# Fitting a minibinder to a helical face of a CheY-like receiver domain

The surface covered here lies mostly along one helix of a CheY-like response regulator receiver domain from Alphaproteobacteria. It runs from a hydrophobic patch of valine, isoleucine and leucine into a stretch rich in acidic side chains. The binder was a 65-residue miniprotein.

Target sequence: MSRTPRNNAAQHALGHVLVVEDDVILSLAIEAELLDAGARQVEICHTTDAALAALRRTRPDVIVLDVHLADRDDGWAIAELVSSVGPQPPQIIFSTGAPERIPPQVAELGAILEKPYDPRDLVRAIRTPARRGLLARLRKAAG

Starting binder sequence: MRRRESARARRRRFEREFPRFLAYAKNMTPRVAFRVLRRLAEYTGISERQAREAYFELYRFLARQ

This is the structural model for those sequences.
């Protein structure tokens, strides 16, 4: 009888998730899976402007970002903004129907999930530790 | 004085979203699919009767998968 190692990685990896997605059904599906996976809070923004307002109020641990929102053609610019702010920027997951349209420099900022995807794959992508380890090493070097 | 969105308008909004919901629902667990449908009914503000009809349709849809 074997057991997987027990730790709190799921809570640390999820925490507060900001979901920027104008598709109502997808946003609700993502919310449901994140809460089931142990996110403390999920906030949904359907527009780039709502996302920017939310980022002024709160500091999420993770941003799930649709780069092609109806209100603006440059939704990926949010990723550049949040990556340059503070010592602990949020983990970024891009949610896109056209991953090849993301500028290469922006694509480096986070993991990419191509629509349509299973929201459970989103949870798995957030929990991938290699990306977090790199950020931690970079912060130690700077500080 | 209160003027609320008409039942016809709320129904039409739900009818736009429901087929898109079904396309996602076949890749969800049943528990998650019903939770999402509940949230969608809340979001659109449809009547209790329309919500019950939608829940029945989801049951039939999932049974055919």
């Amino acid at each position: 009888m074997s057991r997987t190692p027990r730790n709190n990685a799921a809570q640390h990896a999820l925490g507060h998730v900001l979901v920027v997605e104008d598709d109502v059904i997808l946003s609700l599906a993502i919310e449901a899976e994140l809460l089931d996976a142990g996110a403390r809070q999920v906030e949904i923004c359907h527009t780039t402007d709502a996302a920017l307002a939310a980022l002024r109020r709160t500091r999420p641990d993770v941003i799930v970002l649709d780069v092609h929102l109806a209100d603006r053609d440059d939704g990926w610019a949010i990723a550049e903004l949040v990556s340059s702010v503070g010592p602990q920027p949020p983990q970024i997951i891009f949610s896109t129907g056209a991953p090849e349209r993301i500028p290469p420099q922006v694509a480096e900022l986070g993991a990419i999930l191509e629509k349509p995807y299973d929201p459970r794959d989103l949870v798995r992508a957030i929990r991938t530790p290699a990306r977090r380890g790199l950020l931690a090493r970079l912060r130690k070097a700077a500080g | 004085m209160r003027r609320r969105e008409s039942a016809r308008a709320r129904r039409r909004r739900f009818e736009r979203e429901f087929p898109r919901f079904l396309a996602y629902a076949k890749n969800m667990t049943p528990r998650v699919a019903f939770r999402v449908l509940r949230r969608l009914a809340e979001y659109t503000g449809i009547s209790e009767r329309q919500a019950r009809e939608a829940y029945f349709e989801l049951y039939r849809f999932l049974a055919r998968q």

All structures and binding effects here were computed, and it would take experiments to confirm them.

In the starting model, the binder's first helix rested E17, F21 and Y24 against target I25. Its second helix ran along the site, with R31 near target D36 at one end and Y43 on target V24 at the other. Each design added one mutation to the baseline, meaning the best sequence up to that point.

## R39T

Predicted affinity decreased sharply with R39T. In the binder's second helix, R39 had lain against target L28 and formed a salt bridge with target E31. With threonine, no reliable bound arrangement emerged. A short, neutral side chain probably could neither cover the leucine nor reach the glutamate.

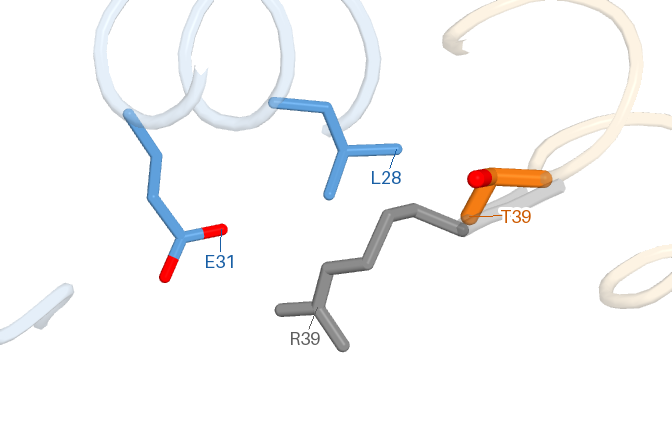
R39T beside target L28 and E31, with the old side chain gray, the new one orange and target residues blue. These views use one predicted model apiece and draw its polar contacts as dashes; the discussion ignores those that don't recur across predictions.

## R35F

R35F left predicted binding essentially unchanged, so the baseline kept its arginine. This second-helix residue had touched target A32, and phenylalanine preserved that contact while adding target L35. The extra hydrophobic contact may have been offset by losing a positive charge near an acidic surface.

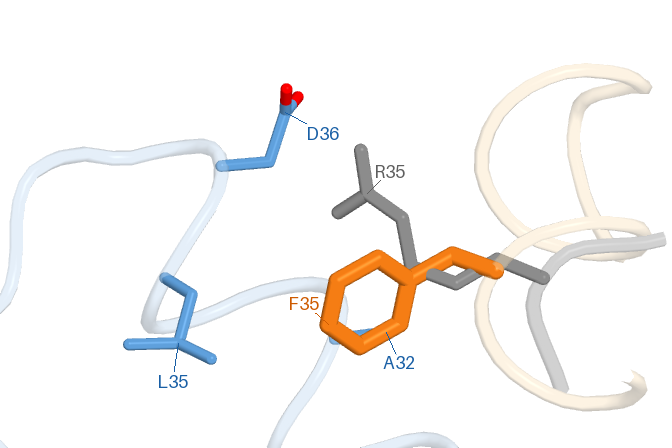
R35F with target A32, L35 and D36.

## T29R

The predicted effect of T29R was positive, and it became the baseline. From the loop between the binder's first two helices, threonine had only grazed target R120. Arginine formed salt bridges with target E33 and D36. It also came close to the like charge of R120, but pairing with two carboxylates apparently outweighed that repulsion.

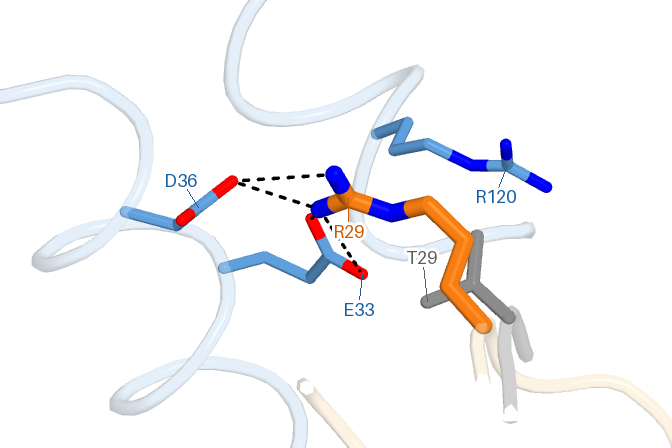
T29R with target E33, D36 and R120.

## L40R

Predicted binding was far weaker with L40R. The leucine, in the binder's second helix, had nestled against target I25 and L28, whereas the mutant could not be placed on the target with confidence. Pushing a charge into this hydrophobic patch would likely strip away its water without supplying a partner.

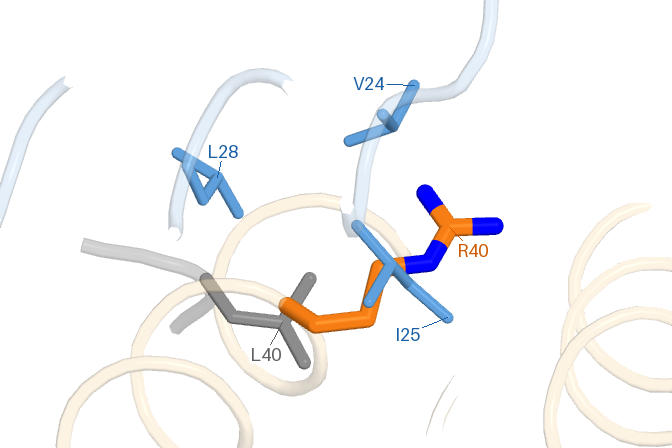
L40R with target V24, I25 and L28.

## V32K

V32K was markedly inferior by the score. Valine, near the start of the binder's second helix, had sat against target E33. Lysine might seem a natural partner for that glutamate, yet no dependable complex was predicted. The position may need compact nonpolar packing more than an opposite charge.

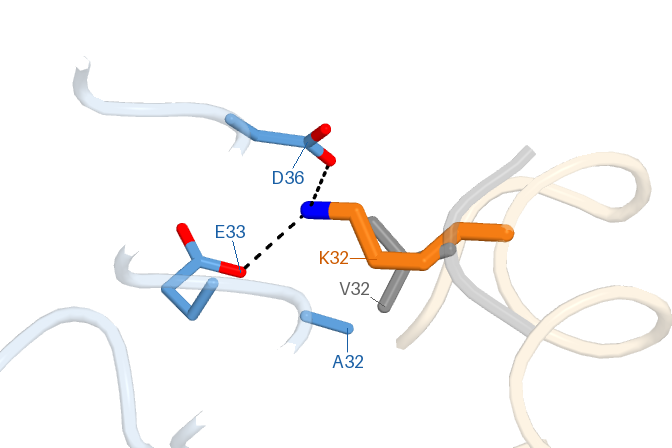
V32K with target A32, E33 and D36.

## R29Q

With R29Q, predicted affinity decreased. The binder loop lost its salt bridges to target E33 and D36, and glutamine merely brushed target R120. Glutamine is polar and fairly long, so the result suggested that arginine's charge was an important part of its benefit.

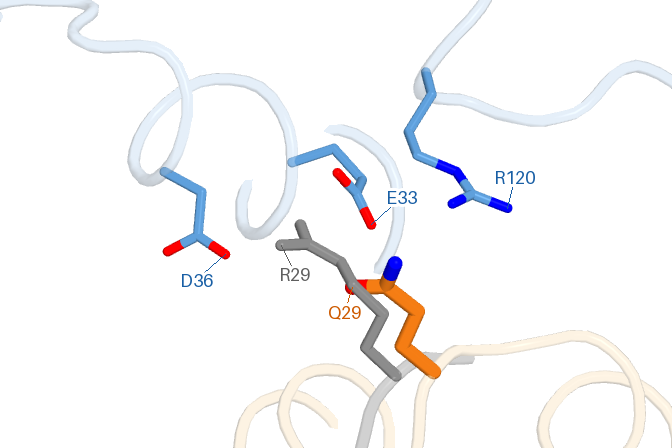
R29Q with target E33, D36 and R120.

## E17D

E17D had a negative predicted effect. In the binder's first helix, glutamate had made only glancing contact with target V24 and I25, and the shorter aspartate retained just the one with I25. Such marginal contacts explain little. Aspartate's lower helix propensity may have contributed.

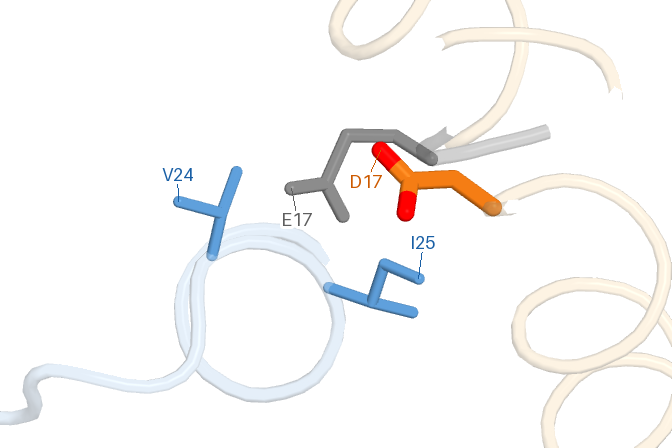
E17D with target V24 and I25.

## V32I

Predicted binding became much stronger with V32I, which joined T29R in the baseline. Where valine had contacted target E33, isoleucine reached A32, E33 and D36. One turn along the binder helix, V36 also gained contact with target A29.

Isoleucine keeps valine's branched, nonpolar character and adds one carbon, which plausibly filled spare room and seated the helix more closely. Together with V32K, this suggested that even an acidic stretch can favor a hydrophobic partner, since its side chains have carbon stems to pack against.

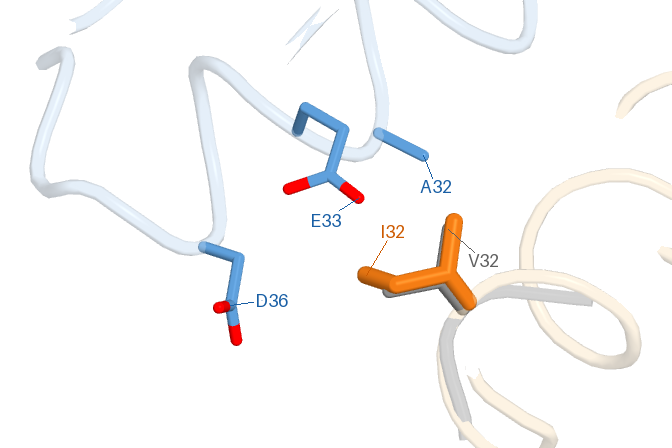
V32I with target A32, E33 and D36.

## N27G

The N27G design was inferior by the score. At the end of the binder's first helix, neither asparagine nor glycine touched the target consistently, so contacts did not explain the loss. Glycine's flexibility might have loosened the approach to the loop carrying R29.

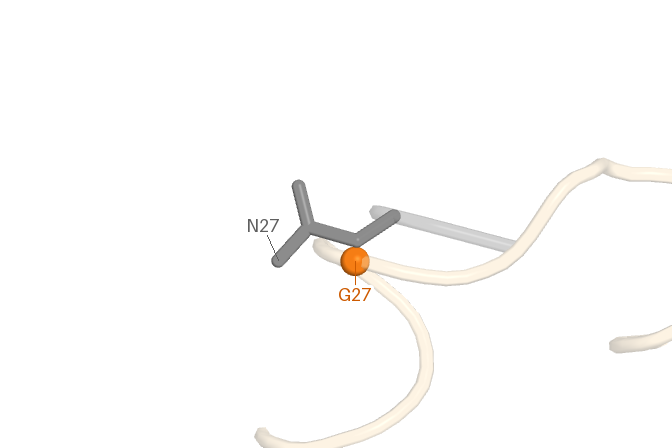
N27G, with no target residue close enough to be drawn.

## A41V

Predicted affinity fell with A41V. Neither residue at this second-helix position made lasting contact with the target, but binder Y43 lost its contact with target H46. Valine is bulkier and less suited to helices than alanine, and may have shifted this end of the helix.

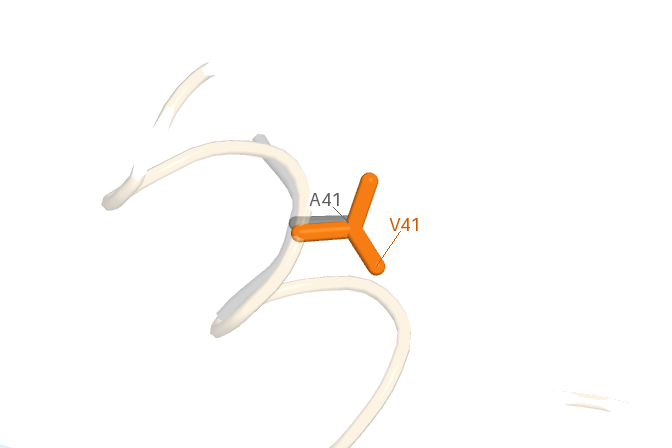
A41V, with no target residue near enough to show.

## L40K

L40K had a strongly negative predicted effect. Leucine's packing against target I25 and L28 gave way to an uncertain binding mode, as it had with arginine. Lysine's hydrocarbon stem apparently could not make up for bringing a charged tip to this patch.

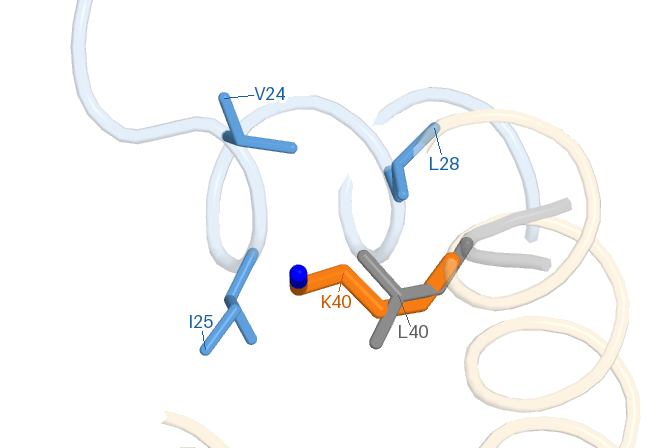
L40K with target V24, I25 and L28.

## Y43P

For Y43P, predicted binding was much weaker. The tyrosine, late in the binder's second helix, had rested on target V24 and H46, while proline made no persistent contact. Proline both removes the aromatic ring and interrupts helical hydrogen bonding, and this design could not separate the two costs.

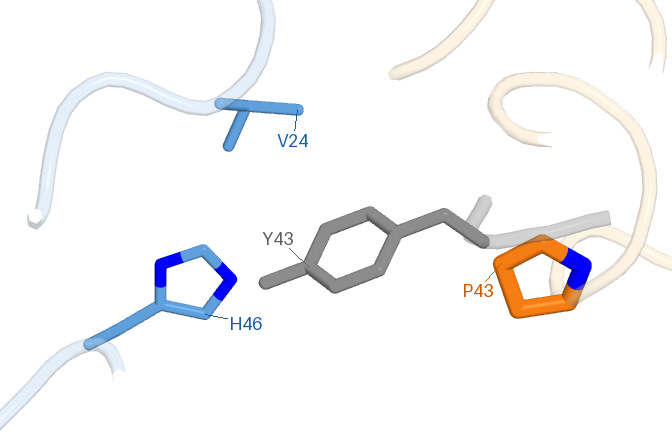
Y43P with target V24 and H46.

## L40Q

L40Q caused a large decrease in predicted affinity. Glutamine only skimmed target I25 and L28, which the binder's leucine had packed against. Charge was therefore unlikely to be the whole problem at this position, because a neutral polar side chain of similar size also fitted poorly.

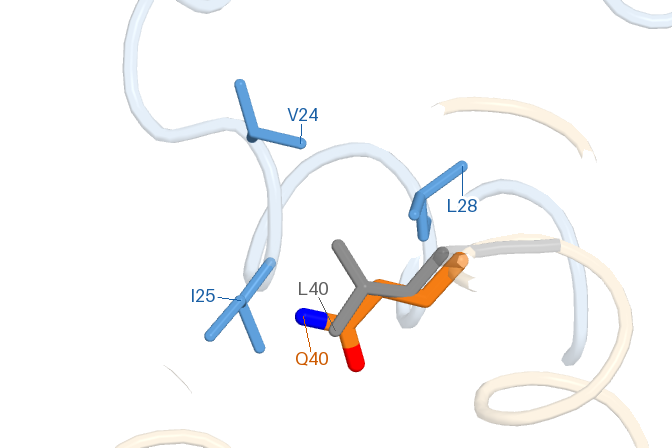
L40Q with target V24, I25 and L28.

## R39A

By the score, R39A was far inferior. Alanine still touched target L28 but lost both the packing and the salt bridge with target E31. Binder I32 and R35 also lost contact with target A32, and binder Y43 with target H46. Losses on both sides of the mutation suggested that R39 helped position the whole helix.

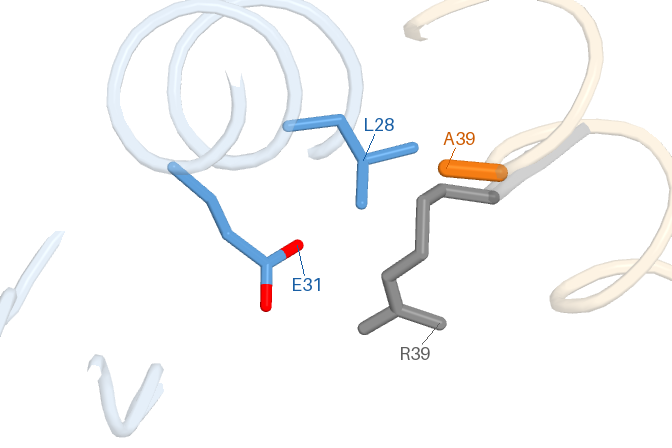
R39A with target L28 and E31.

## L40I

Predicted affinity dropped steeply with L40I. Isoleucine kept the contact with target I25 but lost L28, and binder Y43 came away from target H46. Isoleucine matches leucine in size and is similarly hydrophobic, but it branches closer to the backbone. Taken with the charged and polar variants, this pointed to a need for both nonpolar character and leucine's shape.

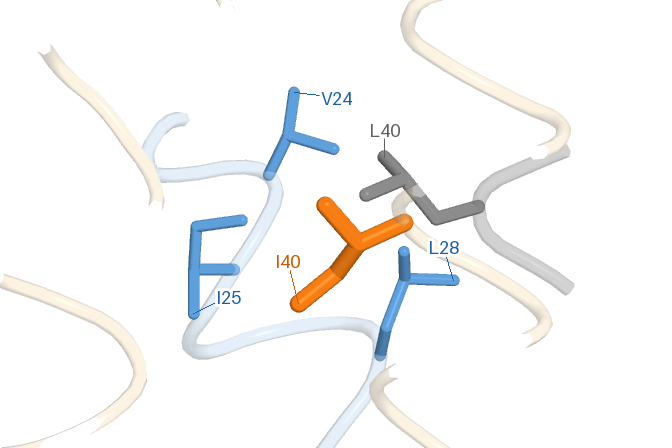
L40I with target V24, I25 and L28.

## I46V

The predicted effect of I46V was negative. This residue lay in the loop after the binder's second helix and had no sustained target contact in either form. The interface offered no explanation, though the smaller side chain may have weakened the binder's internal packing.

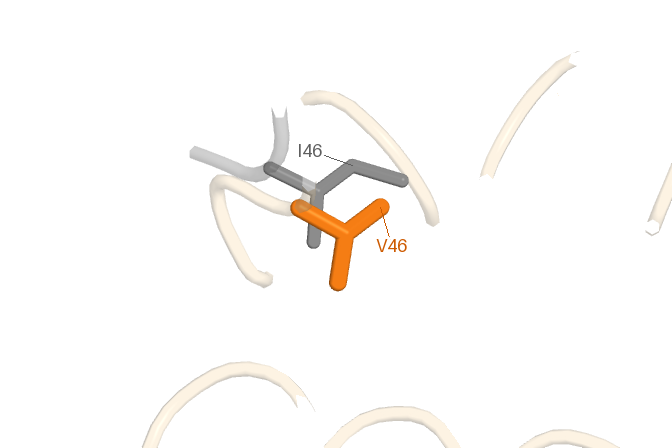
I46V, with no target residue within drawing range.

## R29Y

R29Y gave weaker predicted binding. Tyrosine lay against target R120, but the binder loop's salt bridges with target E33 and D36 disappeared. An aromatic ring can pair well with arginine, yet here that seemed to be worth less than reaching the two acids, in line with the threonine and glutamine results.

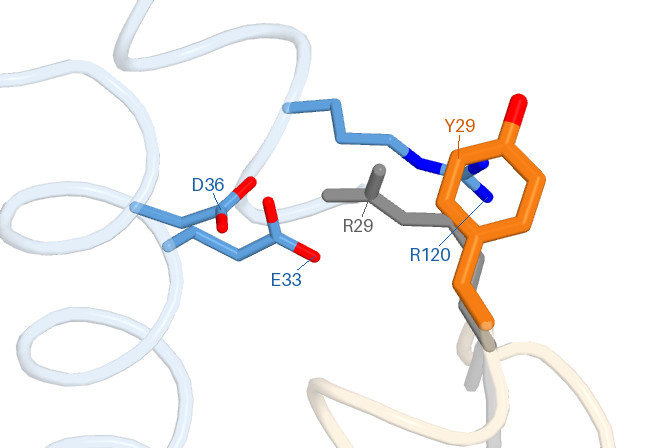
R29Y with target E33, D36 and R120.

## R39K

The predicted effect of R39K was large and negative. Lysine retained the contact with target L28 and the salt bridge with target E31, but no longer packed against E31. Binder R35 also lost target A32, and binder Y43 lost target H46. Positive charge alone thus seemed insufficient. Arginine's longer reach and broad, flat tip may provide a fit that lysine, alanine and threonine all lack.

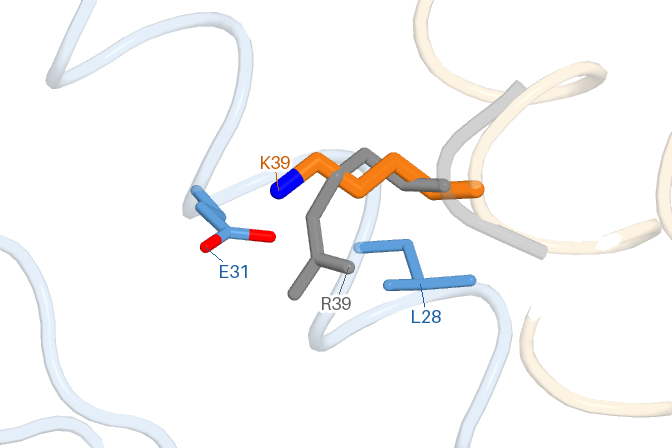
R39K with target L28 and E31.

## The resulting binder

The best design carried T29R and V32I. Its predicted binding was much stronger than that of the starting sequence, and its interface was modelled with confidence.

Final binder sequence: MRRRESARARRRRFEREFPRFLAYAKNMRPRIAFRVLRRLAEYTGISERQAREAYFELYRFLARQ

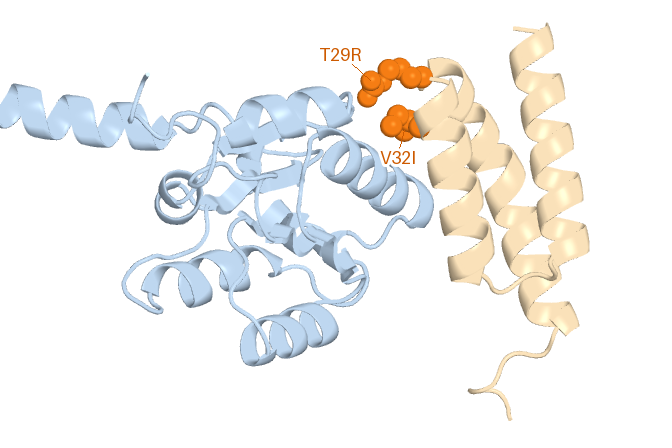
The final complex, with the target pale blue, the binder pale orange and the side chains changed by T29R and V32I as orange spheres.

## What this target wants from a binder

At the hydrophobic patch, the predictions favor leucine at binder position 40, against target I25 and L28, with Y43 covering target V24 and H46. Binder F21 and Y24 also lay on target I25, and V36 on target L28 and A29, though these positions were not varied.

Along the acidic stretch, they favor arginine at binder position 39 for target L28 and E31, and arginine at 29 for target E33 and D36. Binder R31, also never mutated, supplied another salt bridge to D36. Position 32 did best with isoleucine, fitted against target A32, E33 and D36, while position 35 accepted arginine or phenylalanine about equally.

The predictions argue against charged or polar residues at binder position 40, lysine at 32, neutral residues at 29 and proline at 43. They also call for care with seemingly conservative swaps, since L40I and R39K were both very costly, and with positions outside the interface, where N27G, A41V and I46V each lowered predicted affinity.